Researcher: The binder covers a patch of strands, loops and helical residues on Ala-tRNA(Pro) deacylase, where hydrophobic side chains lie among charged ones.

The target sequence is MTSSLYDRLIADLDAAGAGYRLIDHAPEGRTELVSEMRGNEVSHAAKCLIVMVKIGKKEKRFVLAVVPGDAKLDLQAVKALYGGTYVAFADKERAEELAGSVSGTVLPFSYRPDLELVVDPALLAVPEIYFNAARLDRSMALCTKDYVLVAAPRTERIT

The starting minibinder is MTRKQRRILRKARRLYRREMRKYGLRRDGYASQFSEEELLQAFALELEEHGIKFDDRFFREYFG

Modelled complex:
């Protein structure tokens, strides 16, 4: 099945002239295991986690938090960015809906106005970032400078 | 251990099981994206939302 999310990713990167390589591998979405398959340092992998922040009693915000693959996301830091009253990882169903793909294939890009992209600066210090390209069996190595230009992330320390 | 402490521990255990079920605890499921430390952090925040103060020593001793 052709993924419209994957096709959109490729089209956006091609339109921007971004430097990337595609890497085929056995299906795997767990960051450490797939990094071994791809041959990259785990710290160069983009670990993409979807976080829910409650603001007051009725408002929820969803954040696509992107951190180095060996880092721990700091939920309290994400909560503080939004002045939140509560924070949690999004449940599975909501996370996959917001991402447009299954667990382990979440892109470090947001195509939705209701999902804000926030990237830890430690990930942006490496020359290429690695991630599953909306598929369990295909990954991308993407030039970090081009990633920043295309994705235009909010950069905050969230580790 | 006091009666109040036992009640708190039982509630914390129920919340832990519910929280882990929410994330899909299977090895190859959604939860495998999170480190143990990240899951513990999320659990501590859930406890605080229900008025239960996280105490790492207490939970290591009785919960895990």
């Amino acid at each position: 099945m052709t993924s419209s999310l994957y096709d959109r990713l490729i089209a956006d990167l091609d339109a921007a002239g971004a430097g990337y390589r595609l890497i085929d591998h056995a299906p795997e979405g767990r960051t450490e295991l797939v990094s071994e398959m791809r041959g990259n340092e785990v710290s160069h992998a983009a670990k993409c986690l979807i976080v829910m922040v409650k603001i007051g009693k009725k408002e929820k915000r969803f954040v696509l938090a992107v951190v180095p693959g060996d880092a721990k996301l700091d939920l309290q830091a994400v909560k503080a960015l939004y002045g939140g009253t509560y924070v949690a990882f999004a449940d599975k169903e909501r996370a996959e809906e917001l991402a447009g793909s299954v667990s382990g294939t979440v892109l470090p890009f947001s195509y939705r106005p209701d999902l804000e992209l926030v990237v830890d600066p430690a990930l942006l210090a490496v020359p290429e970032i690695y991630f599953n390209a909306a598929r369990l069996d295909r990954s991308m190595a993407l030039c970090t400078k081009d990633y920043v230009l295309v994705a235009a992330p909010r950069t905050e320390r969230i580790t | 251990m006091t009666r109040k402490q036992r009640r708190i521990l039982r509630k914390a255990r129920r919340l832990y099981r519910r929280e882990m079920r929410k994330y899909g605890l299977r090895r190859d499921g959604y939860a495998s994206q999170f480190s143990e430390e990240e899951l513990l952090q999320a659990f501590a925040l859930e406890l605080e939302e229900h008025g239960i103060k996280f105490d790492d020593r207490f939970f290591r001793e009785y919960f895990g």

Modeller: The binder's second helix lies against target Lys72 through Gln76, Tyr86 and Phe89, while the preceding loop reaches target Arg30, Leu49 and Ser103. All structures and effects on binding here are computed, not measured. Each mutant is made from and compared with the baseline, the best design so far.

Researcher: Binder Tyr23 contacts target Phe89, Ser32 touches target Arg30, and Glu38 forms a salt bridge with target Lys47. What do Y23V, S32Y and E38N do to the interaction?

Modeller: They loosen it greatly in the prediction, and no reliable binding pose emerges. Neutral, shorter Asn38 cannot keep the salt bridge, which may matter, but any of the three could be responsible.

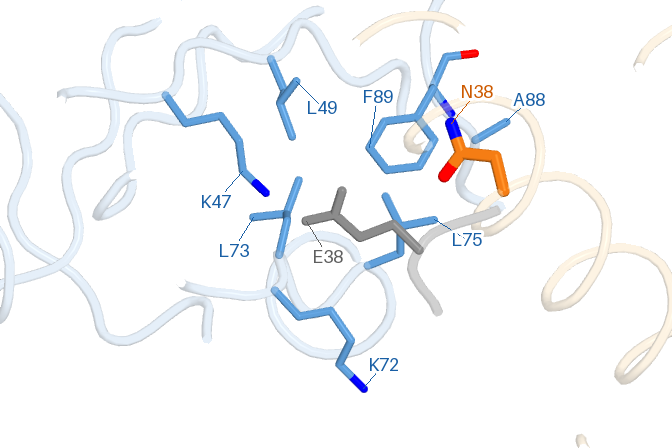
E38N laid onto the earlier pose near target Lys47 and Phe89, with the old side chain gray, the new one orange and target residues blue. The close-ups each come from a single predicted structure, whose polar contacts are dashed; the text follows the consensus of the predictions, so the two can differ.

Researcher: Binder Asp28 in the loop and His50 in the second helix make no steady contact, and Glu46 only grazes target Tyr86. What would you expect from D28E, E46F and H50N?

Modeller: Expect much stronger binding; this becomes the baseline. Glu28 brushes target Arg30, Phe46 grazes target Tyr86, and Asn50 stays out of contact. Binder Lys22 gains a backbone hydrogen bond with target Lys92, and Gln41 switches a hydrogen bond from target Leu73 to Asp74. These small shifts hardly explain so large a gain.

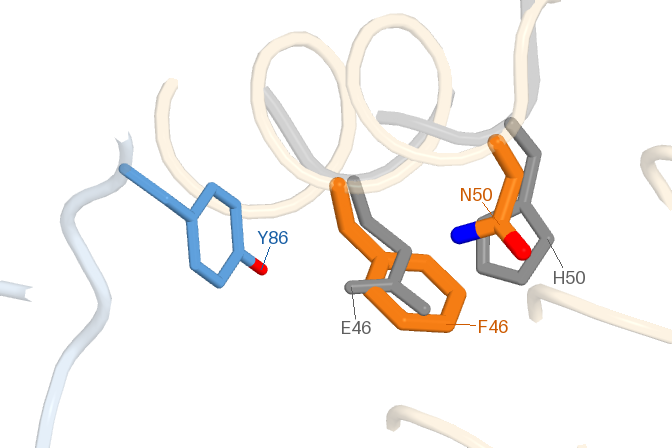
E46F and H50N, shown with target Tyr86.

Researcher: Binder Ser32 touches target Arg30, Phe34 rests on target Leu49 and Phe89, and Glu38 pairs with target Lys47. Could S32P, F34I and E38F weaken the interaction?

Modeller: Yes, the predicted weakening is large, with no dependable pose. Losing both aromatic packing and the salt bridge is a plausible cause, and proline may also distort the loop.

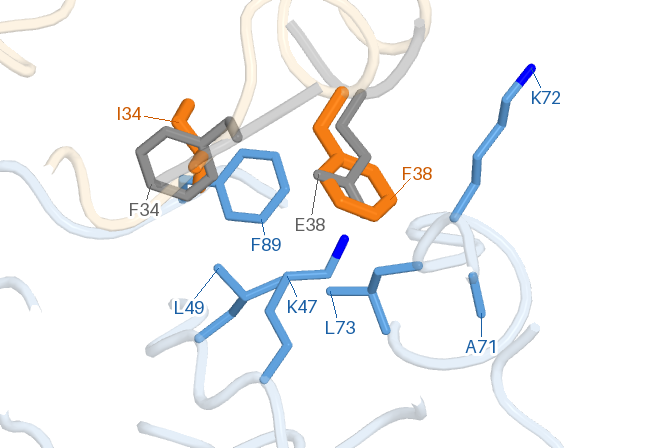
E38F and F34I near target Lys47, Leu49 and Phe89.

Researcher: Binder Tyr23, in the first helix, lies against target Phe89, and Leu45, in the second, against target Leu75 and Gln76. Say what Y23V and L45Q do.

Modeller: They loosen the modelled interaction sharply, leaving the binder's placement uncertain. Polar glutamine probably suits target Leu75 poorly, and valine may be too short to replace the ring.

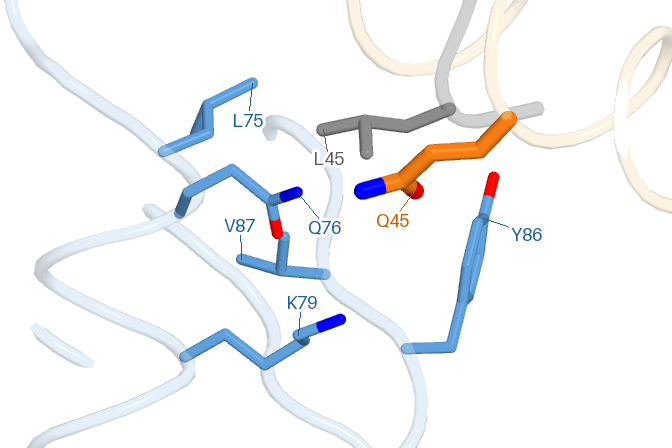
L45Q laid onto the earlier pose near target Leu75 and Gln76.

Researcher: In the binder's first helix, Glu19 skims target Tyr86, and Lys22 contacts target Asp91 and Lys92. What would you expect from E19F and K22L?

Modeller: Expect weaker binding. Phe19 finds no steady partner, and Leu22 only brushes target Asp91 and Lys92. A lysine may simply suit that aspartate better than an uncharged leucine does.

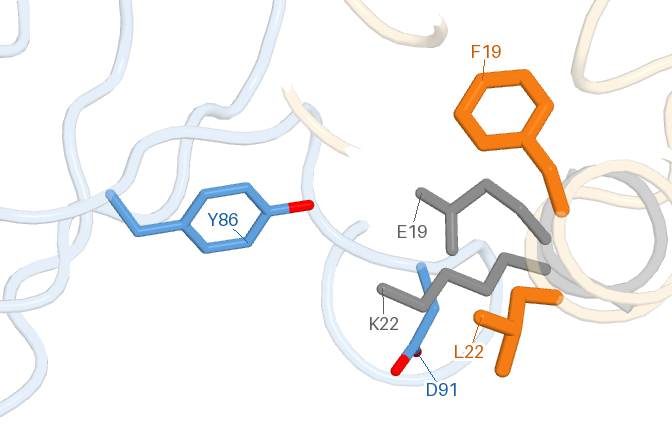
K22L and E19F, shown with target Tyr86 and Asp91.

Researcher: Binder Gln33, in the loop, touches target Ser103, while Glu19 skims target Tyr86. Could E19V and Q33E weaken the interaction?

Modeller: Yes, predicted binding is far weaker, with no settled pose. Placing a charge against target Ser103 may be costly, and valine favors helices less than glutamate, but the effects cannot be separated.

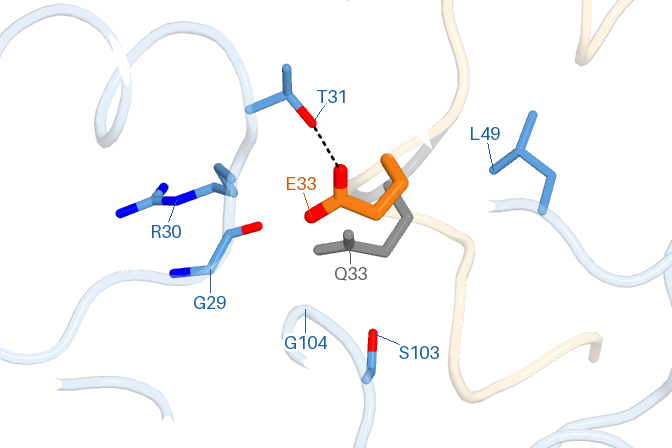
Q33E near target Arg30, Leu49 and Ser103.

Researcher: Binder Tyr23 meets target Phe89, and Gln41, in the second helix, hydrogen-bonds to target Asp74 and the Leu75 backbone. What do Y23F and Q41I do?

Modeller: They loosen the computed interaction greatly, and no convincing pose remains. Isoleucine's side chain cannot make glutamine's hydrogen bonds, which is a likely cost.

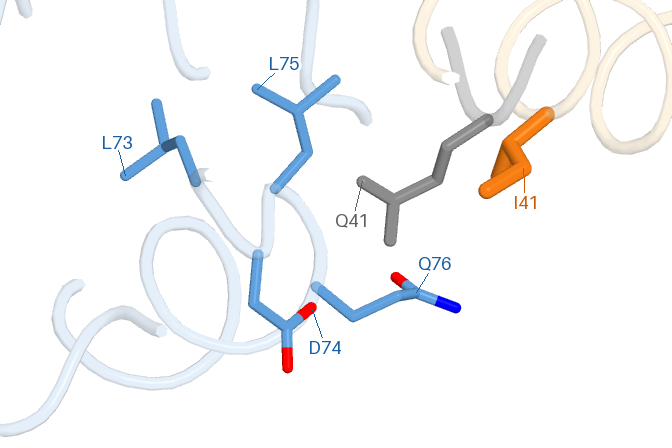
Q41I laid onto the earlier pose beside target Leu73 through Gln76.

Researcher: The binder's loop residue Tyr30 hydrogen-bonds to the target's Ala90 backbone and nestles against target Ala90, Asp91, Lys92, Ala95 and Ser103. What should I expect from Y30Q?

Modeller: Expect binding to weaken. Gln30 holds no steady contact, and binder Ser32 loses touch with target Arg30. The broad ring apparently covers a surface that flexible glutamine cannot.

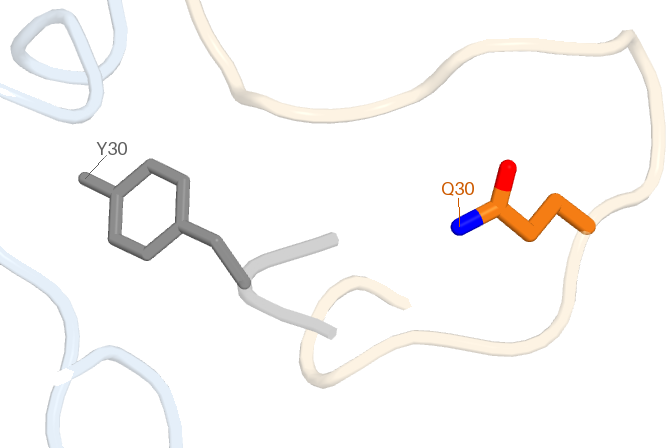
Y30Q, with the old binder laid onto the new pose and no target residue close enough to draw.

Researcher: Binder Tyr23 meets target Phe89, while Phe46 grazes target Tyr86 and Glu49 leans on it. Could Y23L, F46Y and E49R weaken the interaction?

Modeller: Yes, they are predicted to weaken it. Leu23 has no steady contact, and Tyr46 still only grazes target Tyr86. Arg49 keeps its packing but sits near target Lys54, so charge repulsion may contribute.

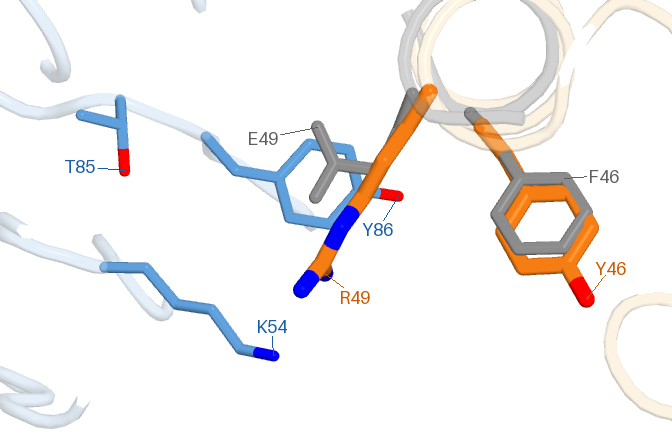
E49R and F46Y near target Lys54, Thr85 and Tyr86.

Researcher: In the binder's first helix, Leu9 makes no steady contact, and Tyr23 meets target Phe89. Say what L9R and Y23F do.

Modeller: They tighten the predicted interaction, and both join the baseline. Neither new residue steadily touches the target, but binder Gln33 now reaches target Leu49 and Tyr62 reaches target Phe89, while binder Lys22 loses its contacts. The benefit may come from repositioning. Since Y23F is tolerated here, Q41I looks the likelier cause of their earlier joint loss.

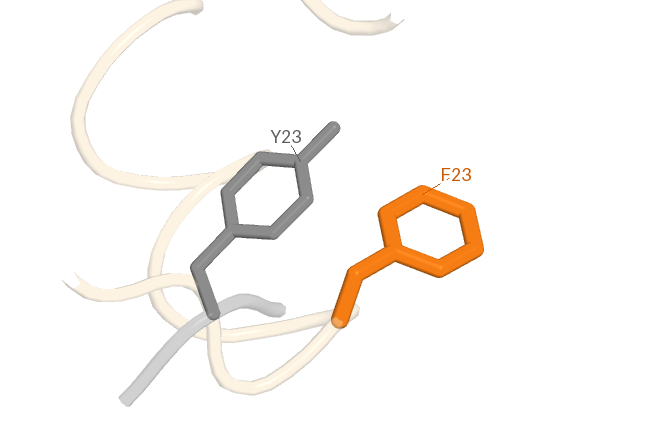
Y23F, with the old binder laid onto the new pose and no target residue close enough to draw.

Researcher: Binder Glu38 pairs with target Lys47, Glu49 now pairs with target Lys54, and Tyr62, in the third helix, rests on target Phe89. What would you expect from E38Q, E49P and Y62F?

Modeller: Expect much weaker binding, with no trustworthy pose. Neither salt bridge can survive, and proline probably disturbs the second helix as well.

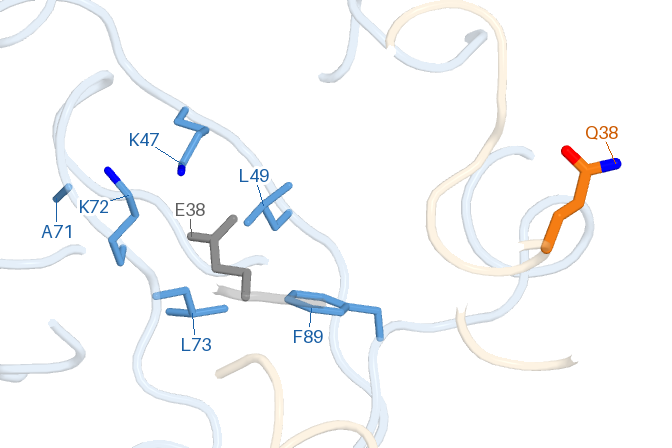
E38Q laid onto the earlier pose near target Lys47, Lys72 and Phe89.

Researcher: Binder Ser32 sits against target Arg30. Could S32Y alone weaken the interaction?

Modeller: Yes, the predicted loss is large. Tyr32 still touches target Arg30, but binder Tyr62 comes away from target Phe89. Extra bulk in the loop may shift the binder, though the contacts explain little of the drop.

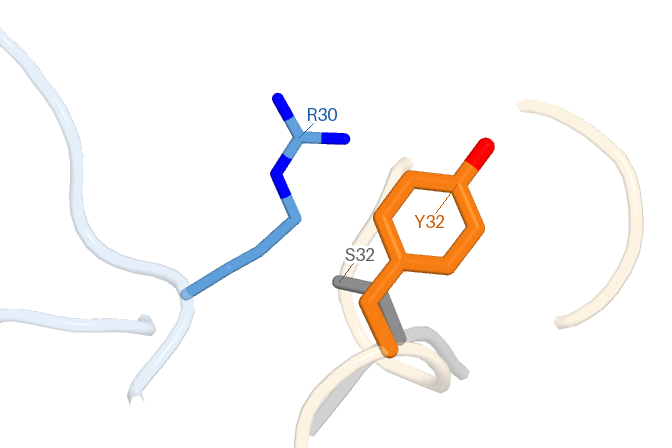
S32Y beside target Arg30.

Researcher: Binder Ser35, in the loop, touches target Lys72, and both Ala42 and Tyr62 lie against target Phe89. What do S35T, A42F and Y62A do?

Modeller: They loosen the modelled interaction severely, leaving no reliable placement. Phe42 may crowd a space that fits alanine, while Ala62 gives up a ring that covered target Phe89.

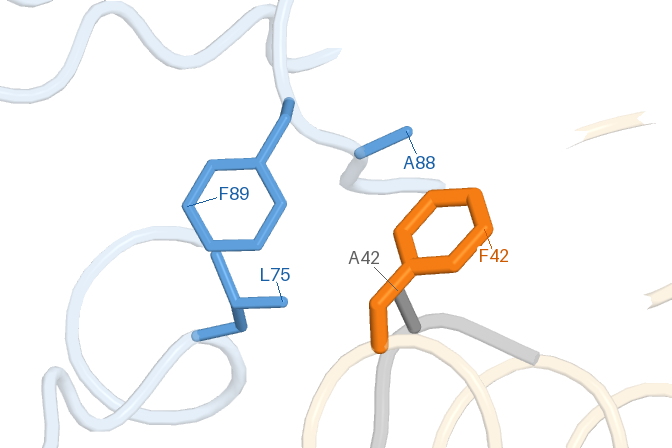
A42F near target Leu75, Ala88 and Phe89.

Researcher: Binder Asp55, in the third helix, has no steady target contact. What would you expect from D55F?

Modeller: Expect stronger binding, so it enters the baseline. Phe55 makes no steady contact either, and binder Glu49 loses its salt bridge with target Lys54. The contacts do not explain the gain.

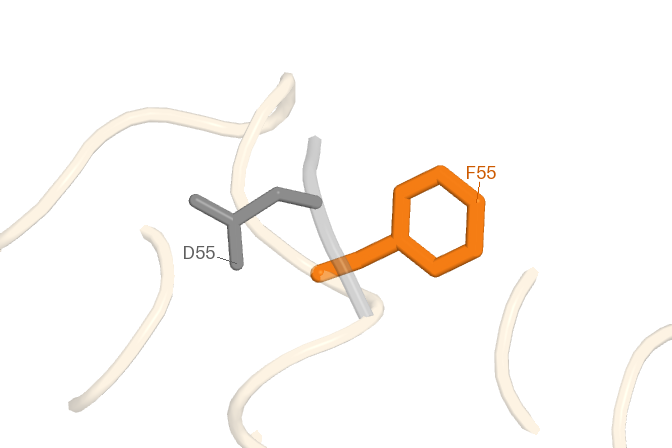
D55F, with no target residue close enough to draw.

Researcher: In the binder's second helix, Ala42 meets target Phe89 and Leu45 meets target Leu75. Could A42H and L45S weaken the interaction?

Modeller: Yes, computed binding falls steeply. His42 contacts target Ala88 and Phe89 and hydrogen-bonds to the latter's backbone, while Ser45 bonds to the target's Val87 backbone. These bonds apparently cannot repay the lost leucine packing and binder Gln41's reduced hold on target Asp74 and Gln76.

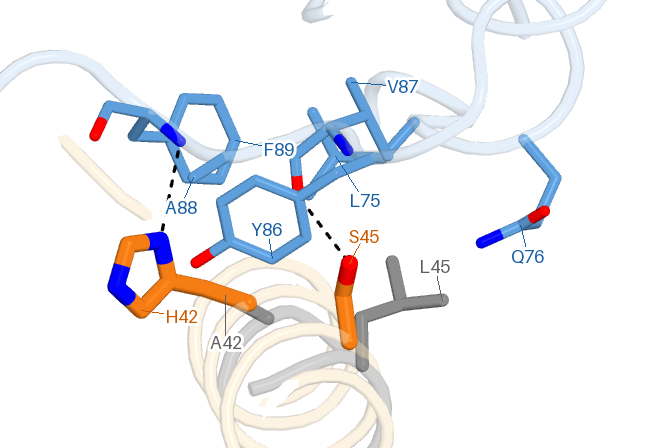
A42H and L45S near target Leu75, Val87, Ala88 and Phe89.

Researcher: Binder Glu37 touches target Lys72, Gln41 bonds to the backbone of target Leu73, Leu75 and Gln76, and Tyr62 rests on target Phe89. Say what E37K, Q41R and Y62R do.

Modeller: They loosen the predicted interaction greatly, and the pose becomes uncertain. Added positive charge is probably unwelcome near target Lys72, and arginine is unlikely to reproduce glutamine's hydrogen-bond geometry.

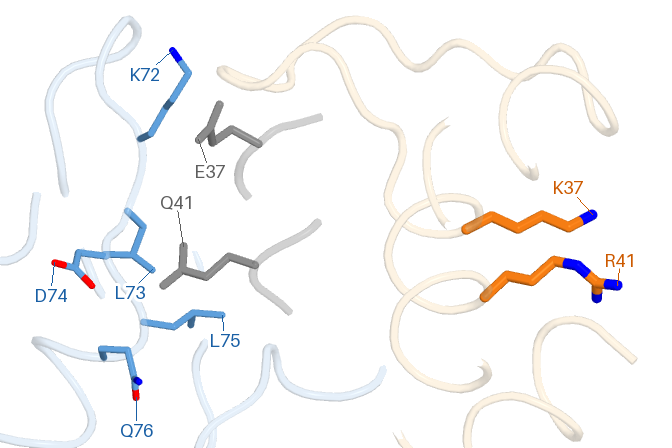
Q41R and E37K laid onto the earlier pose beside target Lys72 through Gln76.

Researcher: Which design comes out best overall?

Modeller: The one carrying L9R, Y23F, D28E, E46F, H50N and D55F. It is predicted to bind far better than the start, with a confidently modelled interface.

Its sequence is MTRKQRRIRRKARRLYRREMRKFGLRREGYASQFSEEELLQAFALFLEENGIKFFDRFFREYFG

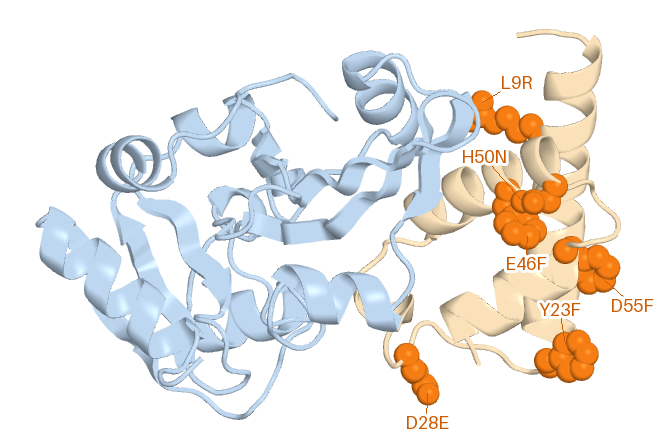
The final complex, with the target pale blue, the binder pale orange and side chains that differ from the start as orange spheres.

Researcher: What does this target want from a binder?

Modeller: The predictions favor hydrophobic cover for target Phe89, Leu49 and Leu75, supplied by the binder's aromatic Phe34 and Tyr62, small Ala42 and aliphatic Leu45. Around these, they favor acidic Glu38 facing target Lys47, Gln41 bonding to the target backbone around Leu75, Tyr30 reaching the target's Ala90 backbone, and neutral Gln33 beside target Ser103. Single substitutions support keeping binder Tyr30 and small Ser32; the other preferences are inferred from combined mutants.

The predicted gains come from substitutions at the edge of the interface or away from it, with the central residues left intact. The predictions disfavor mutants that add bulk at binder positions 32 or 42, make 45 polar, replace Glu38 or Gln41, or bring positive charge toward target Lys54 and Lys72.